Shaping a nanobody against a DUF2750 protein

A proline, its rigid ring set in a strand between leucine and alanine, is the most distinctive residue of this site on the target, a DUF2750 domain-containing protein from Gammaproteobacteria. All structures and binding effects here are model predictions, so experiments might show something different.

Target sequence: MSVEIIGDREFITSVQGQDGVWVLMAGQSLYALPAEGGRALPVWSSAEKAEVFAENLNQRGLSPVFVPMSNFLGADWLGSSSLQIVDVLASPRYGQESLTYTADELRAKLKT

Starting nanobody: EVQLVESGGGLVQAGGSLRLSCVASGITVDNVAMAWYRQPPGNERDWVATIANLYTKLADSVKGRFTVSRDNAKNTLYLQMNSLEPEDTATYYCWDDGNEIWGQGTLVTVSS

Backbone model:
Amino acid sequence: MSVEIIGDREFITSVQGQDGVWVLMAGQSLYALPAEGGRALPVWSSAEKAEVFAENLNQRGLSPVFVPMSNFLGADWLGSSSLQIVDVLASPRYGQESLTYTADELRAKLKT
Amino acid sequence: EVQLVESGGGLVQAGGSLRLSCVASGITVDNVAMAWYRQPPGNERDWVATIANLYTKLADSVKGRFTVSRDNAKNTLYLQMNSLEPEDTATYYCWDDGNEIWGQGTLVTVSS
Repeated sequence: MSVEIIGDREFITSVQGQDGVWVLMAGQSLYALPAEGGRALPVWSSAEKAEVFAENLNQRGLSPVFVPMSNFLGADWLGSSSLQIVDVLASPRYGQESLTYTADELRAKLKT
Repeated sequence: EVQLVESGGGLVQAGGSLRLSCVASGITVDNVAMAWYRQPPGNERDWVATIANLYTKLADSVKGRFTVSRDNAKNTLYLQMNSLEPEDTATYYCWDDGNEIWGQGTLVTVSS
């Protein structure tokens, strides 16, 4: 079983267990990356993982914010026309390529 | 002050290759999300590629032909363009997502 497959199960299980995901924000500014047709959103399975990641960025003021699963899957986040989230990066670690889902893939996985 | 300076553009025959450079000052390219955009003559800027510590992605139209990389020692972002096609003709811009700064652009012309 590949490292990506193992990481996929651990991420999905963790976010389902806590019923939500962590994102990074600086005030009202969401940390996200340019992508085709929208933004790629990093999310974490714990506040600690998000904090460790933020400590390595040259972008101060980022703090973990919890997003309940119902909000995350709904019109305020993955369904948001204003955020236009096209990709989700699962618990990325600084200096490493992350496990990536499309928004549609992740919605499907989290609904099961 | 953050500055981005692109270079490496020019005239090339279809099927040829070019490597574009974006030299940054006032930031460290390793710690920020950087992107390449291009603006075909008479059109709007289109996203081409994103490179960040956690995420590297290219537009579907250039996937398999272009690669993006960086050299931290030279504080430089690269776009390697292979198998160039006339529709790749555009001014290519480097983008610093964190500071919302554009470079001046470098013109790539691909002839038949």

Numbering runs sequentially along each chain, without an antibody scheme. Every substitution is in the binder, and each variant is compared with the template, the best design so far.

Q: What do D30I in CDR1 and T50V in CDR2 do to the starting design?

A: The pair comes out behind in the prediction. Both swap polar side chains for nonpolar ones, but neither design can be placed reliably on the target, so contacts offer no explanation.

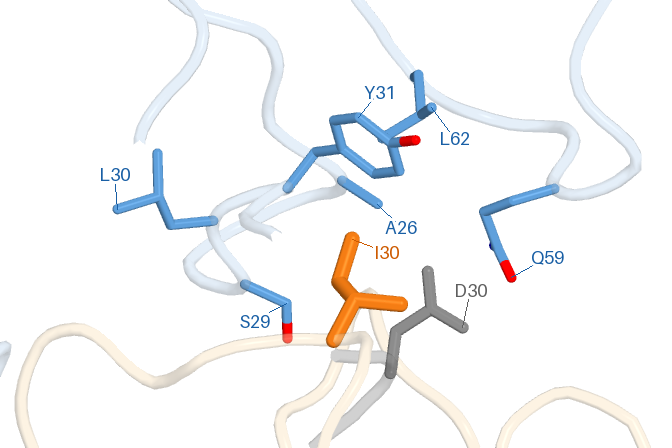
D30I, with the old binder laid onto the new pose, shows the old side chain in gray, the new in orange, and target residues including Y31, Q59 and L62 in blue. Only one of the repeated predictions is pictured each time, with dashes for its possible hydrogen bonds; the text goes by what most predictions agree on, which may be fewer bonds.

Q: What about D97N in CDR3?

A: Predicted affinity rises sharply, and this becomes the template. A well-defined pose appears, with binder N97 hydrogen bonding to the backbone of target A32 and resting against the proline, P34. The neutral amide can donate a hydrogen bond, which probably suits this spot better than aspartate's charge.

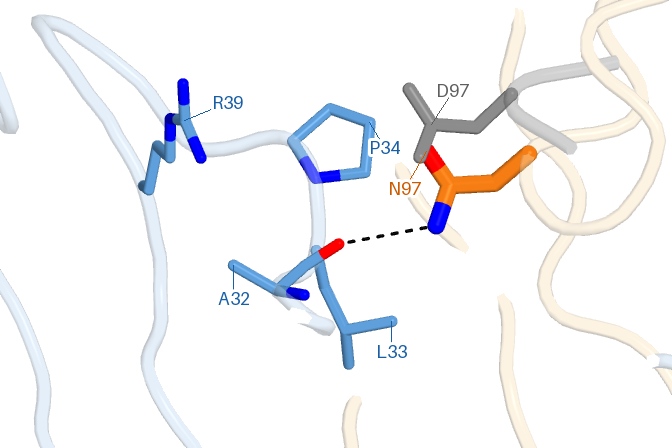
D97N is shown near target A32, L33 and P34.

Q: How does N31A in CDR1 fare with Y55F in CDR2?

A: The variant is predicted to bind more weakly. Binder A31 stays against target N58 and adds a backbone hydrogen bond to it. Binder F55 still meets target L33, A40 and L89, but loses contact with target A35 and the hydrogen bond to target D87. The missing hydroxyl may matter, though neither substitution is isolated.

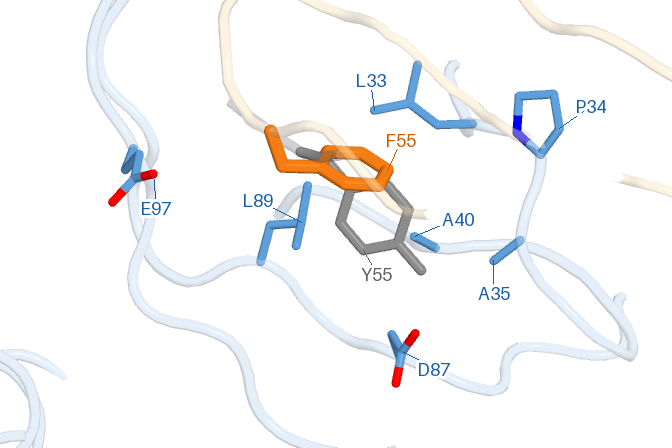
Y55F is shown with target L33, A40, D87 and L89.

Q: What happens with T50A in CDR2 and G98P in CDR3?

A: The combination is computed to be strongly unfavorable. The pose becomes uncertain. Alanine cannot make the side-chain hydrogen bond from binder T50 to the backbone of target P34, and proline restricts a loop position that only grazed target Q59. Either could be responsible.

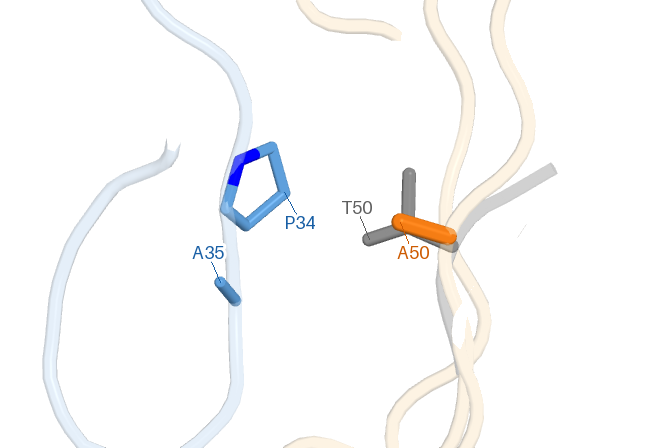
T50A is shown beside target P34 and A35.

Q: How do T50M and N97L compare with the template?

A: They come out far behind in the prediction. No dependable pose remains. Both replace side chains that hydrogen bond to target backbone, at P34 and A32, suggesting that nonpolar bulk is a poor substitute for at least one of them.

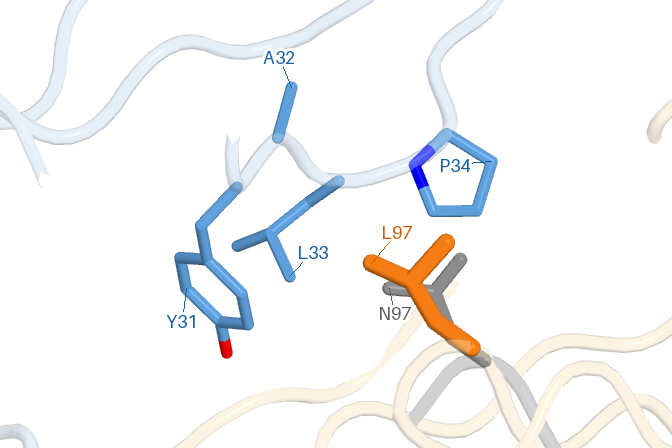
N97L is shown with target Y31, A32, L33 and P34.

Q: What does L54M in CDR2 do?

A: The variant is expected to be a stronger binder and takes over as template. Methionine keeps leucine's hydrogen bonds with target S98 and its contacts with target L33, F53, L89 and P92, while trading target P42 for Y31. Its flexible, unbranched chain may fit this nonpolar patch more easily.

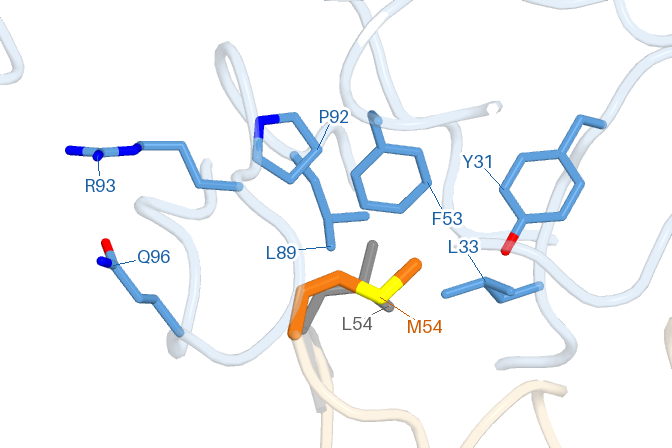
L54M is shown among target Y31, L33, F53, L89 and P92.

Q: And A35L in CDR1?

A: Predicted affinity falls steeply. Leucine presses against target P34, which alanine only brushed, but binder N97 loses that proline, binder M54 loses target L33, and binder N53 loses its hydrogen bond to target Y94. The extra bulk seems to displace its neighbors.

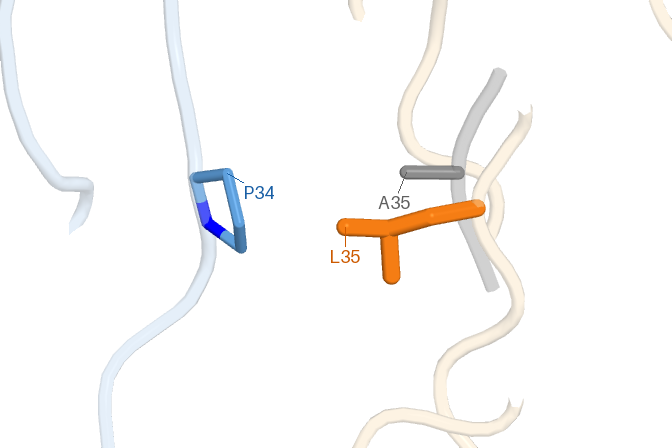
A35L is shown next to target P34.

Q: What follows from N31G with G98H?

A: Predicted binding is about the same, so the template stays. Binder G31 keeps the backbone bond with target N58 but gives up packing there and a hydrogen bond to target Y94. Binder H98 hydrogen bonds to target Y31 and lies against target L57 and Q59. Gains and losses may cancel.

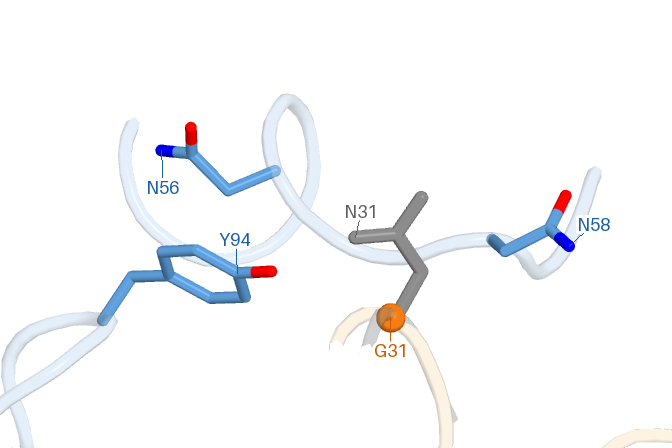
N31G is shown with target N56, N58 and Y94.

Q: How does CDR2 respond to N53Y and M54L?

A: This variant is predicted to bind far more weakly. Binder Y53 touches target F53 and Y94 but lacks asparagine's hydrogen bond to the latter. Binder L54 leaves the nonpolar patch and target S98, meeting only target G95. Leucine occupied that patch earlier, so the bulky tyrosine may be shifting the loop.

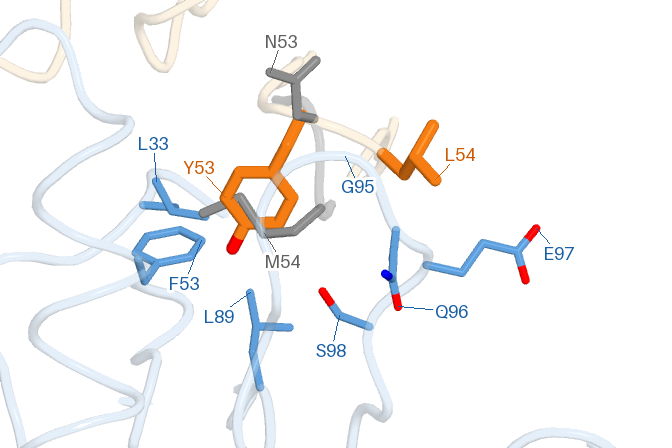
M54L and N53Y are shown with target L33, F53, L89 and G95.

Q: What does G98T do alone?

A: The prediction hardly moves, and the substitution is not kept. Threonine makes fuller contact with target Q59 than glycine does, while binder V32 loses target N58. More contact at this spot apparently brings little net benefit.

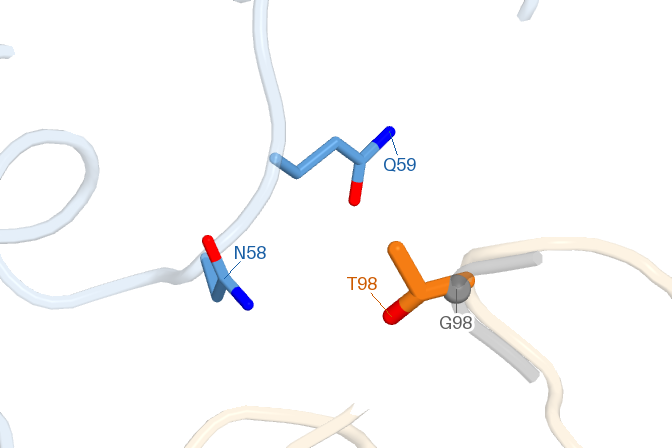
G98T is shown beside target N58 and Q59.

Q: What about D30G together with T50A?

A: The result is computed to be very unfavorable. The binder no longer has a trustworthy placement. In the template, binder D30 bonds through its backbone to target Y94, and binder T50 both touches and hydrogen bonds to target P34. Suspicion again falls on losing threonine, although glycine could also loosen CDR1.

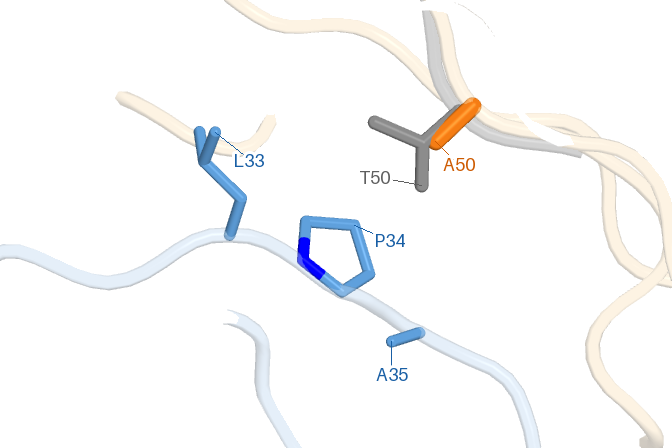
T50A is shown with target L33, P34 and A35.

Q: How do N31Y and N97Y fare?

A: A much weaker binder is expected. The pose is again unresolved. Large rings replace compact amides that hydrogen bond to target Y94 and A32, respectively. Crowding or lost bonds could explain it, and the two effects cannot be separated.

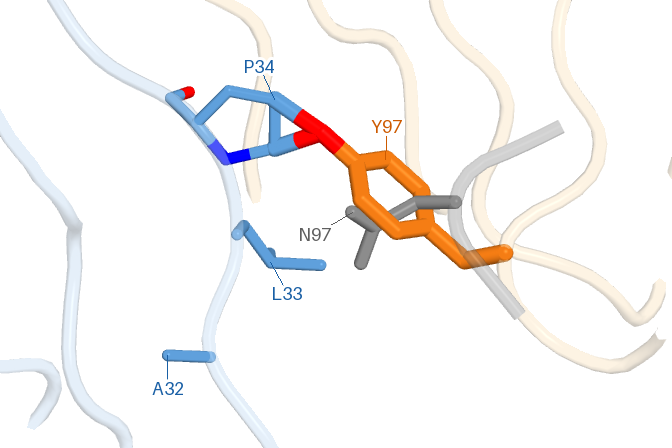
N97Y is shown near target A32, L33 and P34.

Q: What happens when A52L in CDR2 accompanies G98H?

A: The pair comes out far ahead in the prediction, and both enter the template. Binder A52 had no stable contact, whereas leucine nestles against target L33, F53 and L57. Binder H98 hydrogen bonds to target Y31 and the backbone of target N58, while binder M54 shifts toward target G95 and Q96. Since G98H made no net difference alongside N31G, filling the nonpolar patch with leucine may matter more, but it is not tested alone.

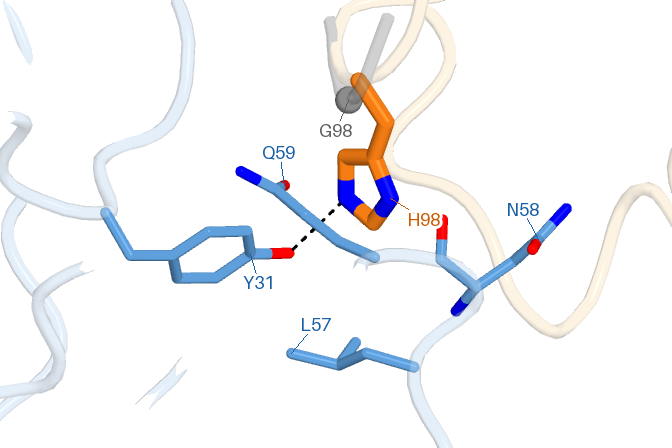
G98H is shown with target Y31, L57, N58 and Q59.

Q: What does A35L do on this template?

A: Predicted affinity again falls a long way. Leucine gains closer contact with target P34, but binder D30 and N31 lose their backbone bonds to target Y94 and N58. Different contacts suffer this time, yet both results suggest too little room beside the proline.

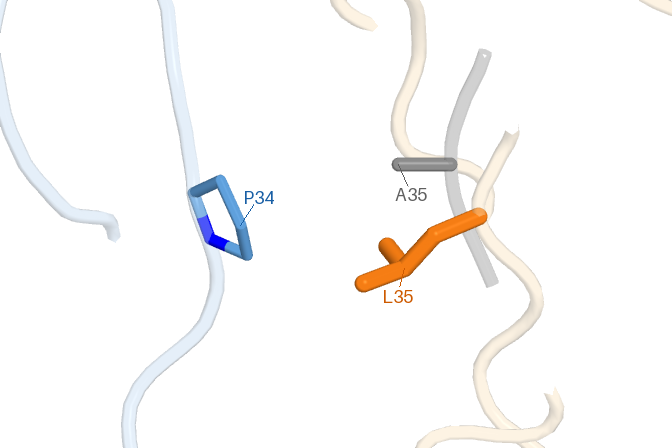
A35L is shown beside target P34.

Q: What is the effect of Y55P?

A: It is computed to be unfavorable. Tyrosine spans target L33, L89, S98 and T100, whereas proline meets target Q96 and E97 instead. Binder L52 also loses target L33. Proline probably lacks the reach to cover the strand surface and may reshape CDR2.

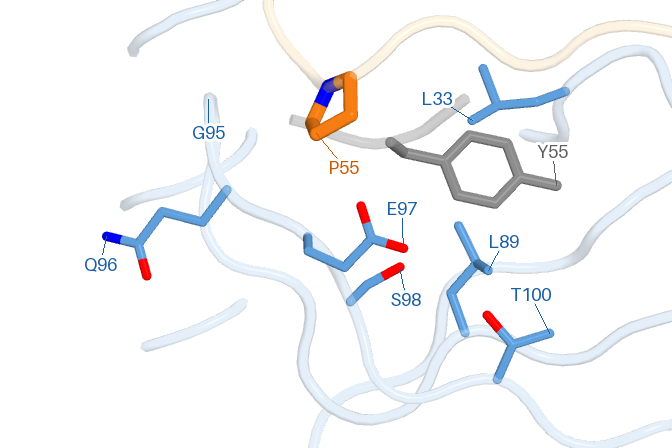
Y55P is shown with target L33, L89, Q96, E97 and T100.

Q: What about N31T with H98A?

A: Predicted affinity is essentially unchanged, and the template stands. Binder T31 preserves both the backbone bond and the packing with target N58. Binder A98 retains only target Q59, shedding histidine's hydrogen bonds. Those bonds therefore look dispensable, unless threonine compensates.

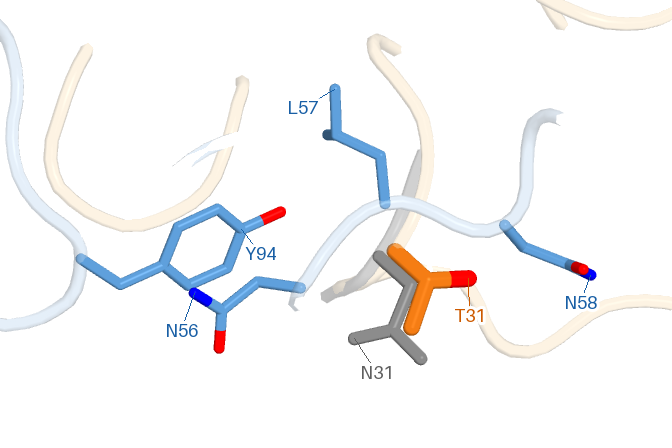
N31T is shown with target N56, L57, N58 and Y94.

Q: How do L52K and N53D fare?

A: The variant is predicted to bind much more weakly. Binder K52 only skims target Y31, L33, L57 and Y94, losing leucine's close fit, while binder D53 keeps asparagine's contacts with target Y94 and G95. Lysine's charge in a nonpolar patch is the likelier cause, though aspartate may contribute.

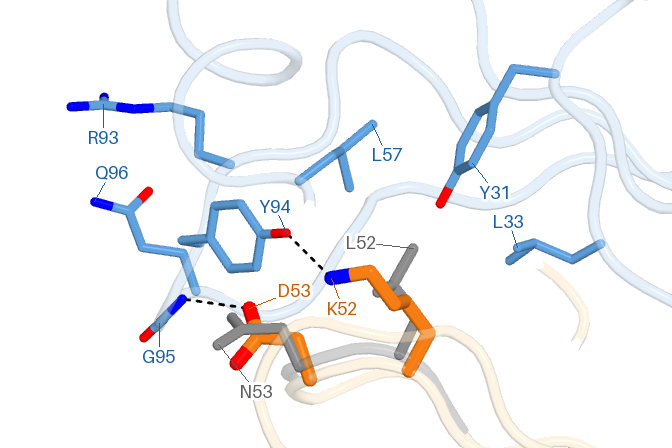
L52K and N53D are shown with target L33, L57, Y94 and G95.

The best design overall carries A52L, L54M, D97N and G98H. It comes out far ahead of the start in the prediction and has a confidently modelled interface.

Final sequence: EVQLVESGGGLVQAGGSLRLSCVASGITVDNVAMAWYRQPPGNERDWVATILNMYTKLADSVKGRFTVSRDNAKNTLYLQMNSLEPEDTATYYCWDNHNEIWGQGTLVTVSS

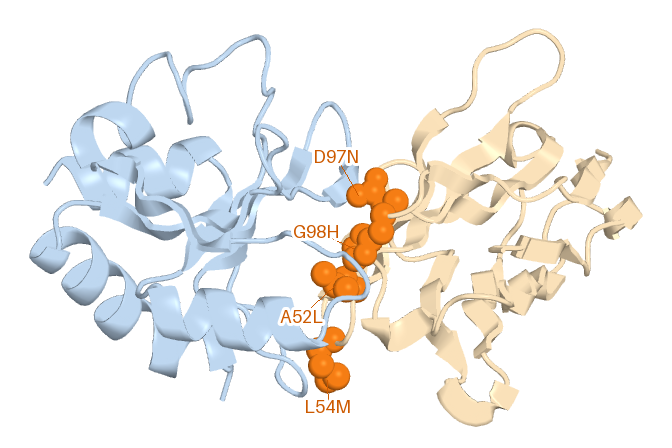
The final complex shows the target in pale blue, the binder in pale orange, and side chains that differ from the start as orange spheres.

Around target P34, the predictions favor compact polar groups that bond to backbone: asparagine at binder 97 for target A32, and threonine at binder 50 for the proline itself. Alanine suits binder 35, and framework W47 covers target P34, A35 and E36.

On the neighboring surface, they favor leucine at binder 52 against target L33, F53 and L57, and tyrosine at binder 55 across target L33 and L89, with binder K57 forming a salt bridge to target D87. Binder N53 and M54 line the target loop from Y94 to E97, and CDR1 backbone holds target N58 and Y94. Binder positions 31 and 98 appear more tolerant.

The clearest things to avoid are aspartate at binder 97, leucine's bulk at 35 and proline at 55. Paired substitutions also argue, less directly, against charge at binder 52, a large ring at 53, and giving up the hydrogen-bonding side chains at 50 and 97.